Client: The target is the protein ISD11 from Hanseniaspora: MSAAAKTVLNTSKHLNEQTISSLKASYMNNIQLFTNYNFREYFKRKYSKEFDTLHKEFIANDASAVNHYYKLTEELRLIKRQTIINQLYKFDELIVESK

The starting nanobody is: QVKLQESGGGLVQPGESLTLSCAVSVRSFSTYIMGWYRQAPGKQREMVASILGVGLAFYLDSVKGRFTVSRDNTKNTVKLQMNSLKPEDTAIYYCNANRFPGESDDDYWGQGTQVTVSS

A model of the two together, with the target as the first chain:
Amino acid sequence: MSAAAKTVLNTSKHLNEQTISSLKASYMNNIQLFTNYNFREYFKRKYSKEFDTLHKEFIANDASAVNHYYKLTEELRLIKRQTIINQLYKFDELIVESK
Amino acid sequence: QVKLQESGGGLVQPGESLTLSCAVSVRSFSTYIMGWYRQAPGKQREMVASILGVGLAFYLDSVKGRFTVSRDNTKNTVKLQMNSLKPEDTAIYYCNANRFPGESDDDYWGQGTQVTVSS
């Protein structure tokens, strides 16, 4: 199997109505962790539009749906990582103040 | 005491490029979401680009493909590369720092730098 064929197989395993819905739910759950209202509302609007587009691409069997799904998956991983960094920073601040 | 200082603004002709830079005086720079906002006379301030500490960037639709935001977490700087400038890009550009996520809504702003695009 070529690298492109392996990519297509992984895509069809991961790209379906259930995985799209689960990814969207994970985004909305992580967006709710934002304490800053402006960024929370910005991300909510941005990714709601992104998922509407992805769903339309998927229903239409548009070739771009695959790359769009994986791009959203990578962006979620980065969002989760940023949240962890900020939590670690807040934890360090509390330790310094208690001393 | 977050201090932000923009530089790189100026007068250019349509189609030319500018690079804006923002120097940020903070500890833990990577915990801040950095942003570039702009305000033209008589208009509301709008986000042009923003970038998370981890490097994920977001853009206003009208500048996507022409503008690139970047950050250097070792030098505490943010840059906005503006290519193919148009008269509609004329505005005061502001650097902004905000945490994400955090307990408080900490917005910090620079003084702004004027960008003027005219023929």

How does it sit?

Consultant: All structures and outcomes here are computed, not measured. Numbering runs sequentially along each chain, not by an antibody scheme. The binder's CDR1 loop meets target Gln82, Asn86 and Tyr89. CDR2 lies against helical target residues including Tyr42, Phe43, Leu78 and Ile79, while CDR3 reaches from target Phe34 to Glu93.

Client: Taking that as the parent, what do Ser28Asn and Leu52Lys do?

Consultant: The serine rests on target Tyr89, the leucine on target Gln82. The variant is predicted to bind much more weakly, with no reliable placement. Burying lysine's charge may be costly, but the two replacements cannot be separated.

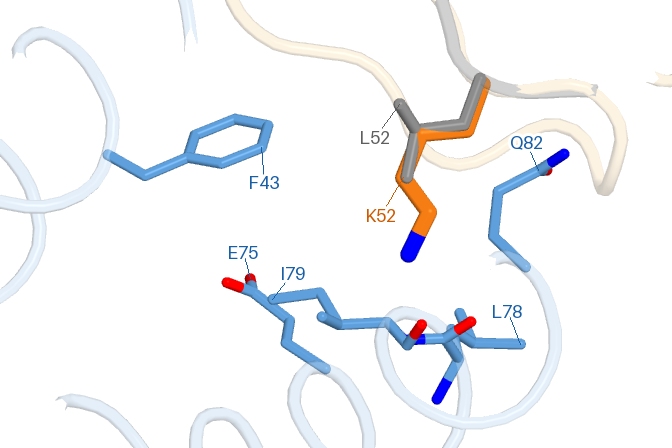
Leu52Lys overlaid on the parent's pose near target Ile79 and Gln82, with the old side chain gray, the new orange and target residues blue. Each close-up shows one of several predicted models, with close polar atoms joined by dashes; some don't hold up in repeat predictions, and the text doesn't count them.

Client: What about Phe58Glu with Arg99Gly?

Consultant: The phenylalanine lies against target Tyr42, Phe43, Lys46 and Tyr47; the arginine hydrogen-bonds to target Tyr89 and salt-bridges Glu93. Predicted binding is weaker, and the new contacts are uncertain. Losing aromatic packing and a charge pair could both matter.

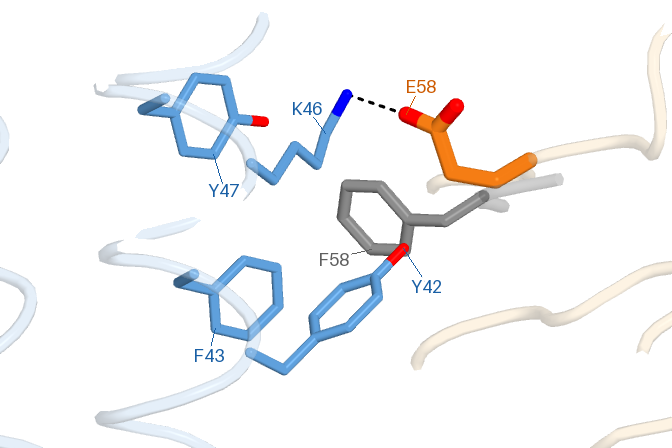
Phe58Glu beside target Tyr42, Phe43, Lys46 and Tyr47.

Client: And Thr31His with Asp105Glu?

Consultant: The threonine touches target Tyr89, and its backbone hydrogen-bonds to target Asn86. The aspartate only grazes target Asn36. This pair is predicted to bind more weakly. No dependable pose emerges, though histidine may be too bulky there.

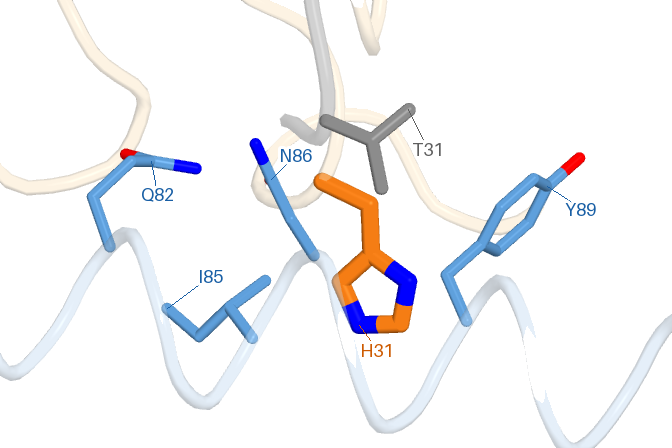
Thr31His among target Gln82, Ile85, Asn86 and Tyr89.

Client: What does Gly102Arg do alone?

Consultant: The glycine's backbone hydrogen-bonds to target Thr35. Predicted binding is about the same, so the parent stays. Arginine merely brushes that threonine, apparently finding no useful partner.

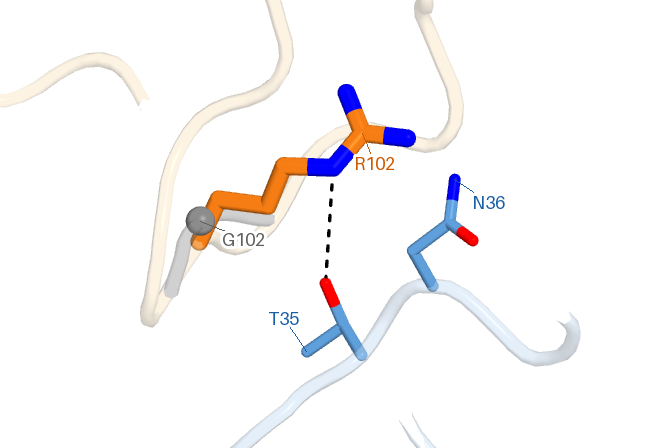
Gly102Arg near target Thr35 and Asn36.

Client: The next step combines Leu56Phe, Arg99Ile and Glu103Asp.

Consultant: The leucine nestles against target Glu75, Leu78 and Ile79. The arginine engages target Tyr89 and Glu93, and the glutamate pairs with target Lys90. Much weaker binding is predicted, without a trustworthy pose. Crowding by the ring or disrupted salt bridges could be responsible.

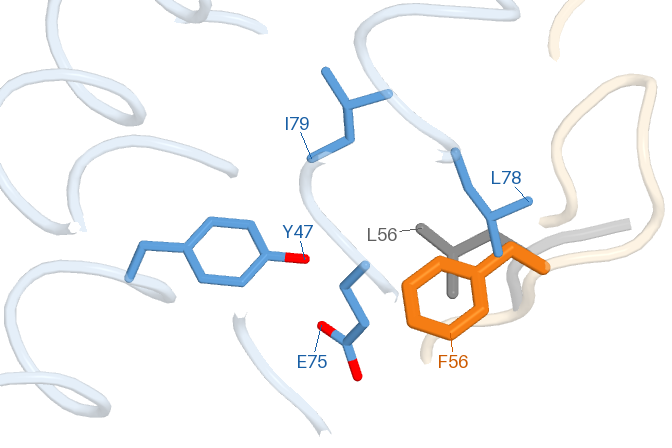
Leu56Phe overlaid on the parent's pose near target Glu75, Leu78 and Ile79.

Client: And Leu56Gly by itself?

Consultant: This replaces the same leucine against target Glu75, Leu78 and Ile79. The design is predicted to bind much more weakly and cannot be placed with confidence. Glycine has no side chain, which suggests that leucine's hydrophobic packing is important.

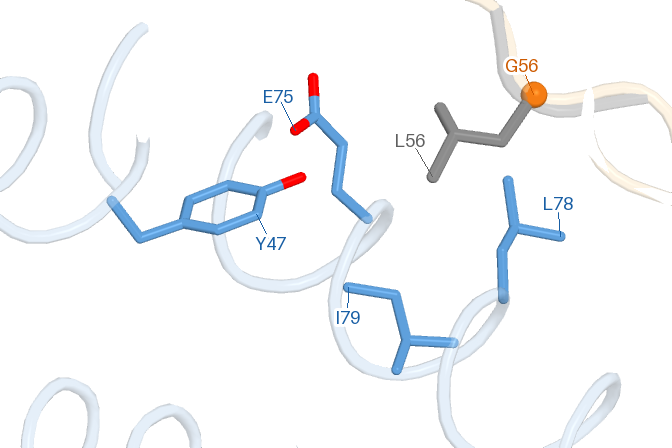
Leu56Gly overlaid on the parent's pose near target Tyr47, Leu78 and Ile79.

Client: How about Phe58Arg?

Consultant: The ring sits among target Tyr42, Phe43, Lys46 and Tyr47. The prediction is far weaker binding, with the arrangement unresolved. This largely aromatic patch probably prefers a ring to a charge, and the target's lysine may repel arginine.

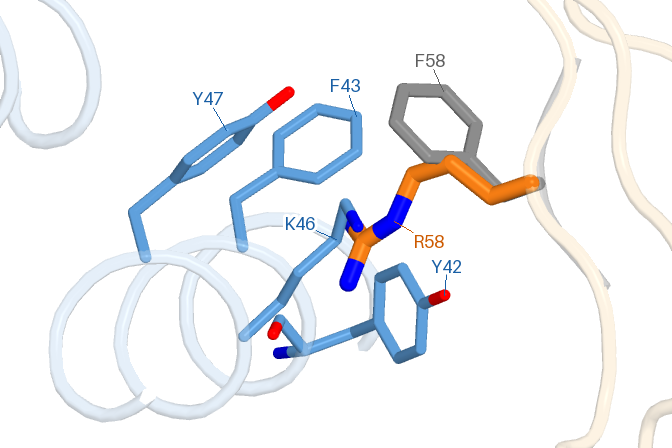
Phe58Arg overlaid on the parent's pose beside target Tyr42, Phe43, Lys46 and Tyr47.

Client: What happens with Ser28Arg and Pro101Val?

Consultant: The serine touches target Tyr89, the proline target Thr83 and Asn86. This variant is predicted to bind much more tightly and becomes the parent. Arginine keeps the tyrosine contact and adds a salt bridge to target Asp92. Valine also meets target Tyr89, while binder Asp61 loses its bridge to target Lys49. The new charge pair may help, as may freeing the loop from proline's constraint; neither is isolated.

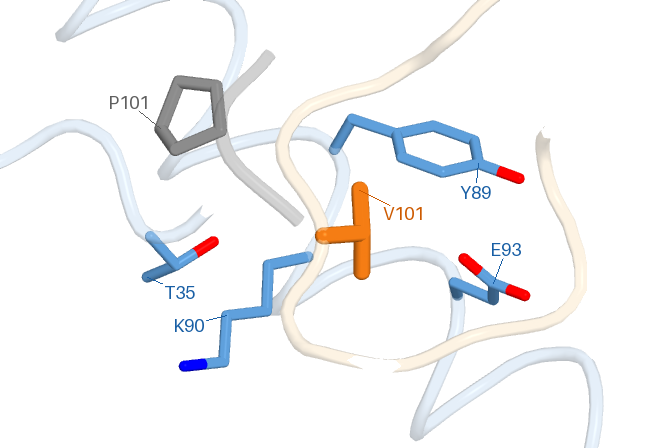
Pro101Val near target Thr35, Tyr89 and Lys90, with the old binder overlaid on the new pose.

Client: From that parent, what does Val54Asp do?

Consultant: The valine contacts target Leu78, Arg81 and Gln82, hydrogen-bonding to the last through its backbone. Binding is expected to be much weaker. No credible pose results, plausibly because shielding aspartate from water costs more than the nearby arginine repays.

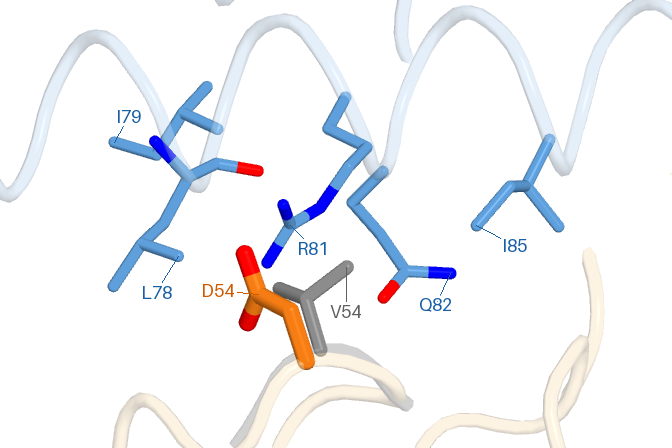
Val54Asp overlaid on the parent's pose near target Leu78, Arg81 and Gln82.

Client: And Phe100Leu?

Consultant: In this parent, the ring touches target Phe34, Phe39 and Asn86. The variant is predicted to bind more tightly and is carried forward. Leucine fits against target Phe34, Phe39 and Phe43, with a backbone-to-backbone hydrogen bond to target Thr35. Binder Val101 gains contact with target Phe34 and a backbone hydrogen bond to target Asn86. The smaller hydrophobic side chain seems to let the loop settle better.

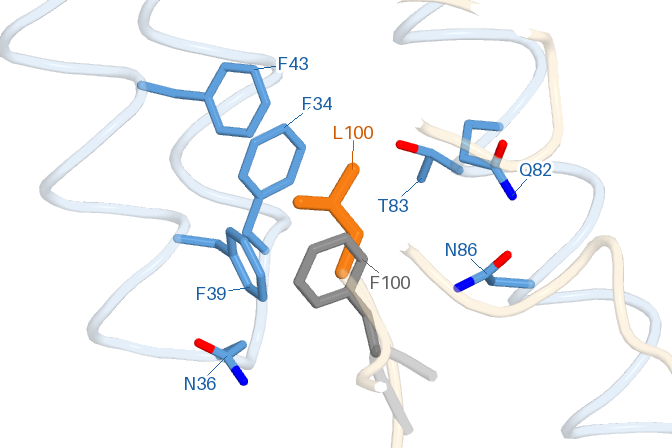
Phe100Leu among target Phe34, Phe39, Phe43 and Asn86.

Client: What about Ser30His with Leu56Glu?

Consultant: The serine's backbone hydrogen-bonds to target Gln82, and the leucine still covers target Glu75, Leu78 and Ile79. The pair is predicted to bind far more weakly, leaving its placement uncertain. Glutamate probably suits neither the acidic neighbor nor the hydrophobic ones, though histidine may contribute.

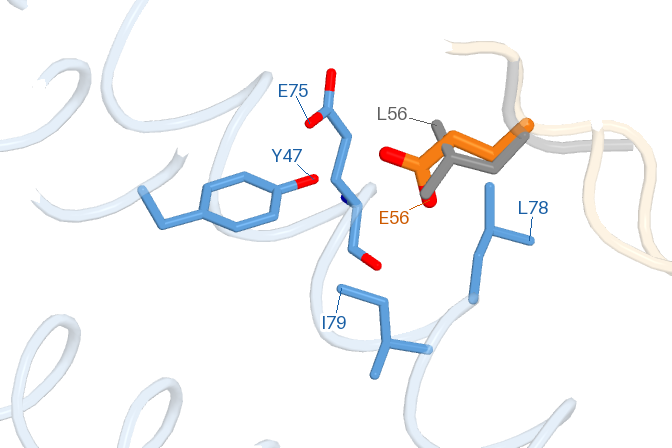
Leu56Glu overlaid on the parent's pose near target Glu75, Leu78 and Ile79.

Client: The next step pairs Ile33Val with Glu103Tyr.

Consultant: The isoleucine leans on target Phe39, while the glutamate now hardly reaches target Lys90. Tighter binding is predicted, and both replacements join the parent. Valine retains target Phe39, and tyrosine meets target Leu94. Binder Leu100 and Val101 add packing against target Gln82 and Asn86, respectively. Trading a little-used charge for a ring may help, but valine's share is unknown.

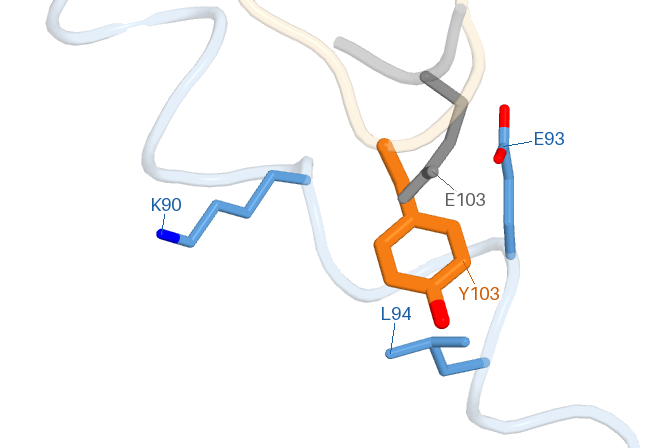
Glu103Tyr beside target Lys90, Glu93 and Leu94.

Client: How do Thr31Asn, Leu56Val and Leu100Ile fare together?

Consultant: The threonine contacts target Ile85, Asn86 and Tyr89. Binder Leu56 holds its usual patch around target Leu78, and binder Leu100 occupies the target's phenylalanine cluster. The combination is predicted to bind much more weakly, with no clear pose. Valine and isoleucine branch nearer the backbone than leucine, so shape may matter, although asparagine could also be responsible.

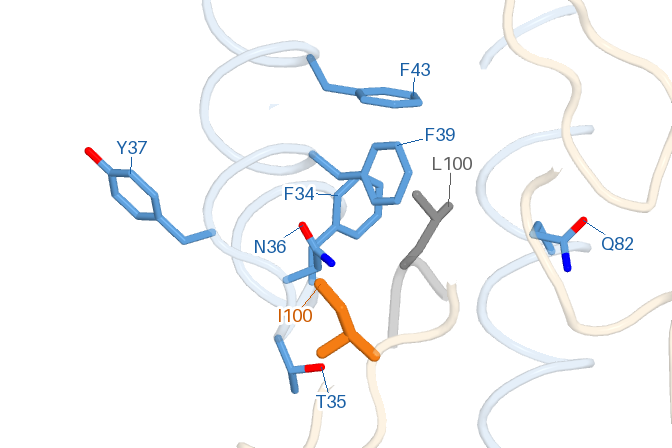
Leu100Ile overlaid on the parent's pose among target Phe34, Phe39 and Phe43.

Client: And Ser30Leu, Ser104Gly and Asp106Tyr?

Consultant: Binder Ser30 hydrogen-bonds through its backbone to target Gln82; the other two lack consistent target contacts. This design is predicted to bind more tightly and becomes the parent. Leucine preserves that bond and adds packing against target Ile85. Tyrosine hydrogen-bonds to the backbone of target Lys90 and Asp92, which glycine only skims. Binder Arg99 also gains hydrogen bonds with target Asn36 and the backbone of target Tyr89. The broader interface plausibly explains the gain, with glycine perhaps easing the loop's turn.

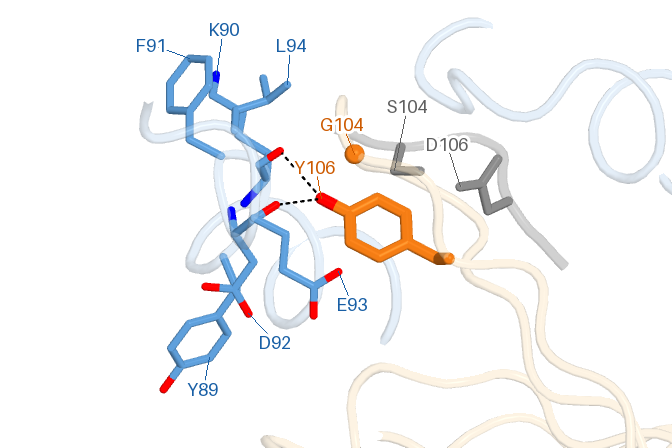
Asp106Tyr and Ser104Gly near target Lys90, Asp92 and Leu94, with the old binder overlaid on the new pose.

Client: What do Leu56His and Leu100Trp do?

Consultant: The first leucine touches target Glu75, Leu78 and Ile79, the second target Phe34, Phe39, Phe43 and Gln82. Computed binding is much weaker. Histidine loses target Ile79. Tryptophan picks that residue up and hydrogen-bonds to target Thr83, but loses target Phe43 and a backbone bond with target Asn36. Despite some new contacts elsewhere, binder Val54 leaves target Leu78, and binder Phe58 leaves target Tyr42 and Tyr47. Together, the rings appear to displace CDR2.

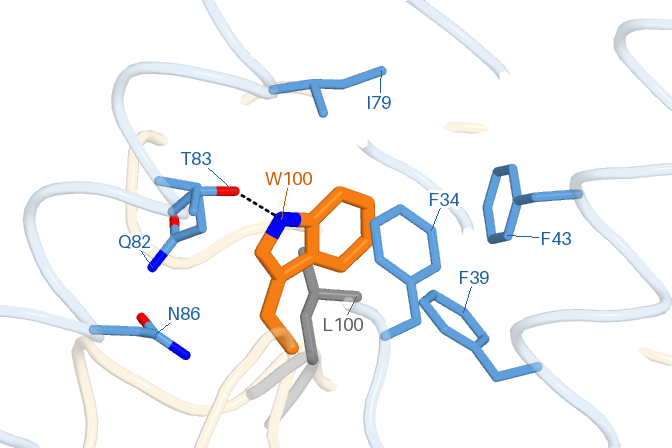
Leu100Trp among target Phe34, Phe39, Ile79 and Thr83.

Client: And Val101Ile?

Consultant: The valine rests against target Phe34 and Asn86. Predicted binding is essentially unchanged, so valine stays. Isoleucine additionally reaches target Leu33, Thr83 and Gln87, while binder Arg28 loses its packing against target Asp92. The contacts alone do not explain the tie.

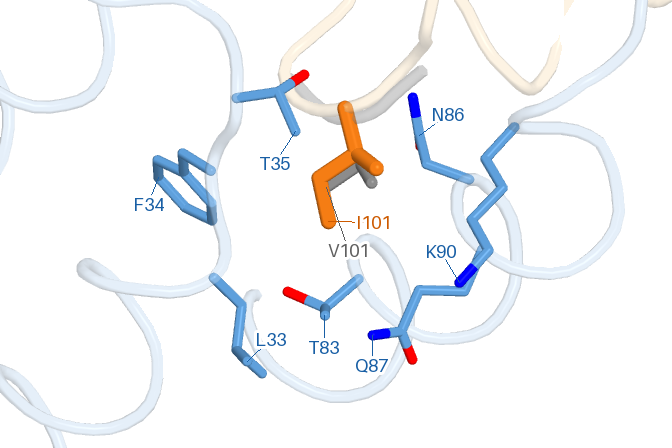
Val101Ile near target Leu33, Phe34, Thr83, Asn86 and Gln87.

Client: Which design is best overall?

Consultant: The one carrying Ser28Arg, Ser30Leu, Ile33Val, Phe100Leu, Pro101Val, Glu103Tyr, Ser104Gly and Asp106Tyr. It is predicted to bind much more tightly than the start, with a confidently modelled interface: QVKLQESGGGLVQPGESLTLSCAVSVRRFLTYVMGWYRQAPGKQREMVASILGVGLAFYLDSVKGRFTVSRDNTKNTVKLQMNSLKPEDTAIYYCNANRLVGYGDYDYWGQGTQVTVSS

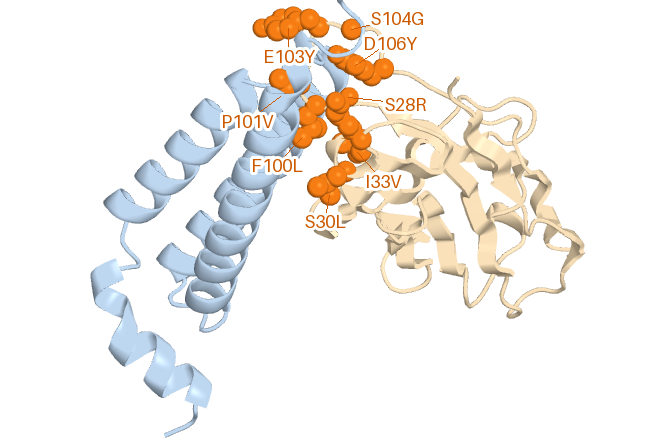
The final complex, with the target pale blue, the binder pale orange and side chains that differ from the start as orange spheres.

Client: So what does this target want from a binder?

Consultant: The predictions favor a closely fitted hydrophobic center: binder Val54 and Leu56 against target Leu78, binder Phe58 among the target's aromatic residues, and binder Leu100 against target Phe34, Phe39 and Phe43. Valine or isoleucine serves at binder position 101. The binder's backbone adds hydrogen bonds to target Thr35, Asn36, Gln82 and Asn86.

Around that center, they favor binder Arg28 and Arg99 near target Asp92, binder Leu30 on target Ile85, and binder Tyr103 and Tyr106 along target Lys90 to Asp92, though this evidence comes from combined replacements.

They most clearly disfavor aspartate at binder position 54, arginine at 58 and glycine at 56. Every combination replacing binder Leu56 also weakens predicted binding, so the predictions favor keeping it, avoiding charge or extra bulk in the center, and adding contacts at the rim.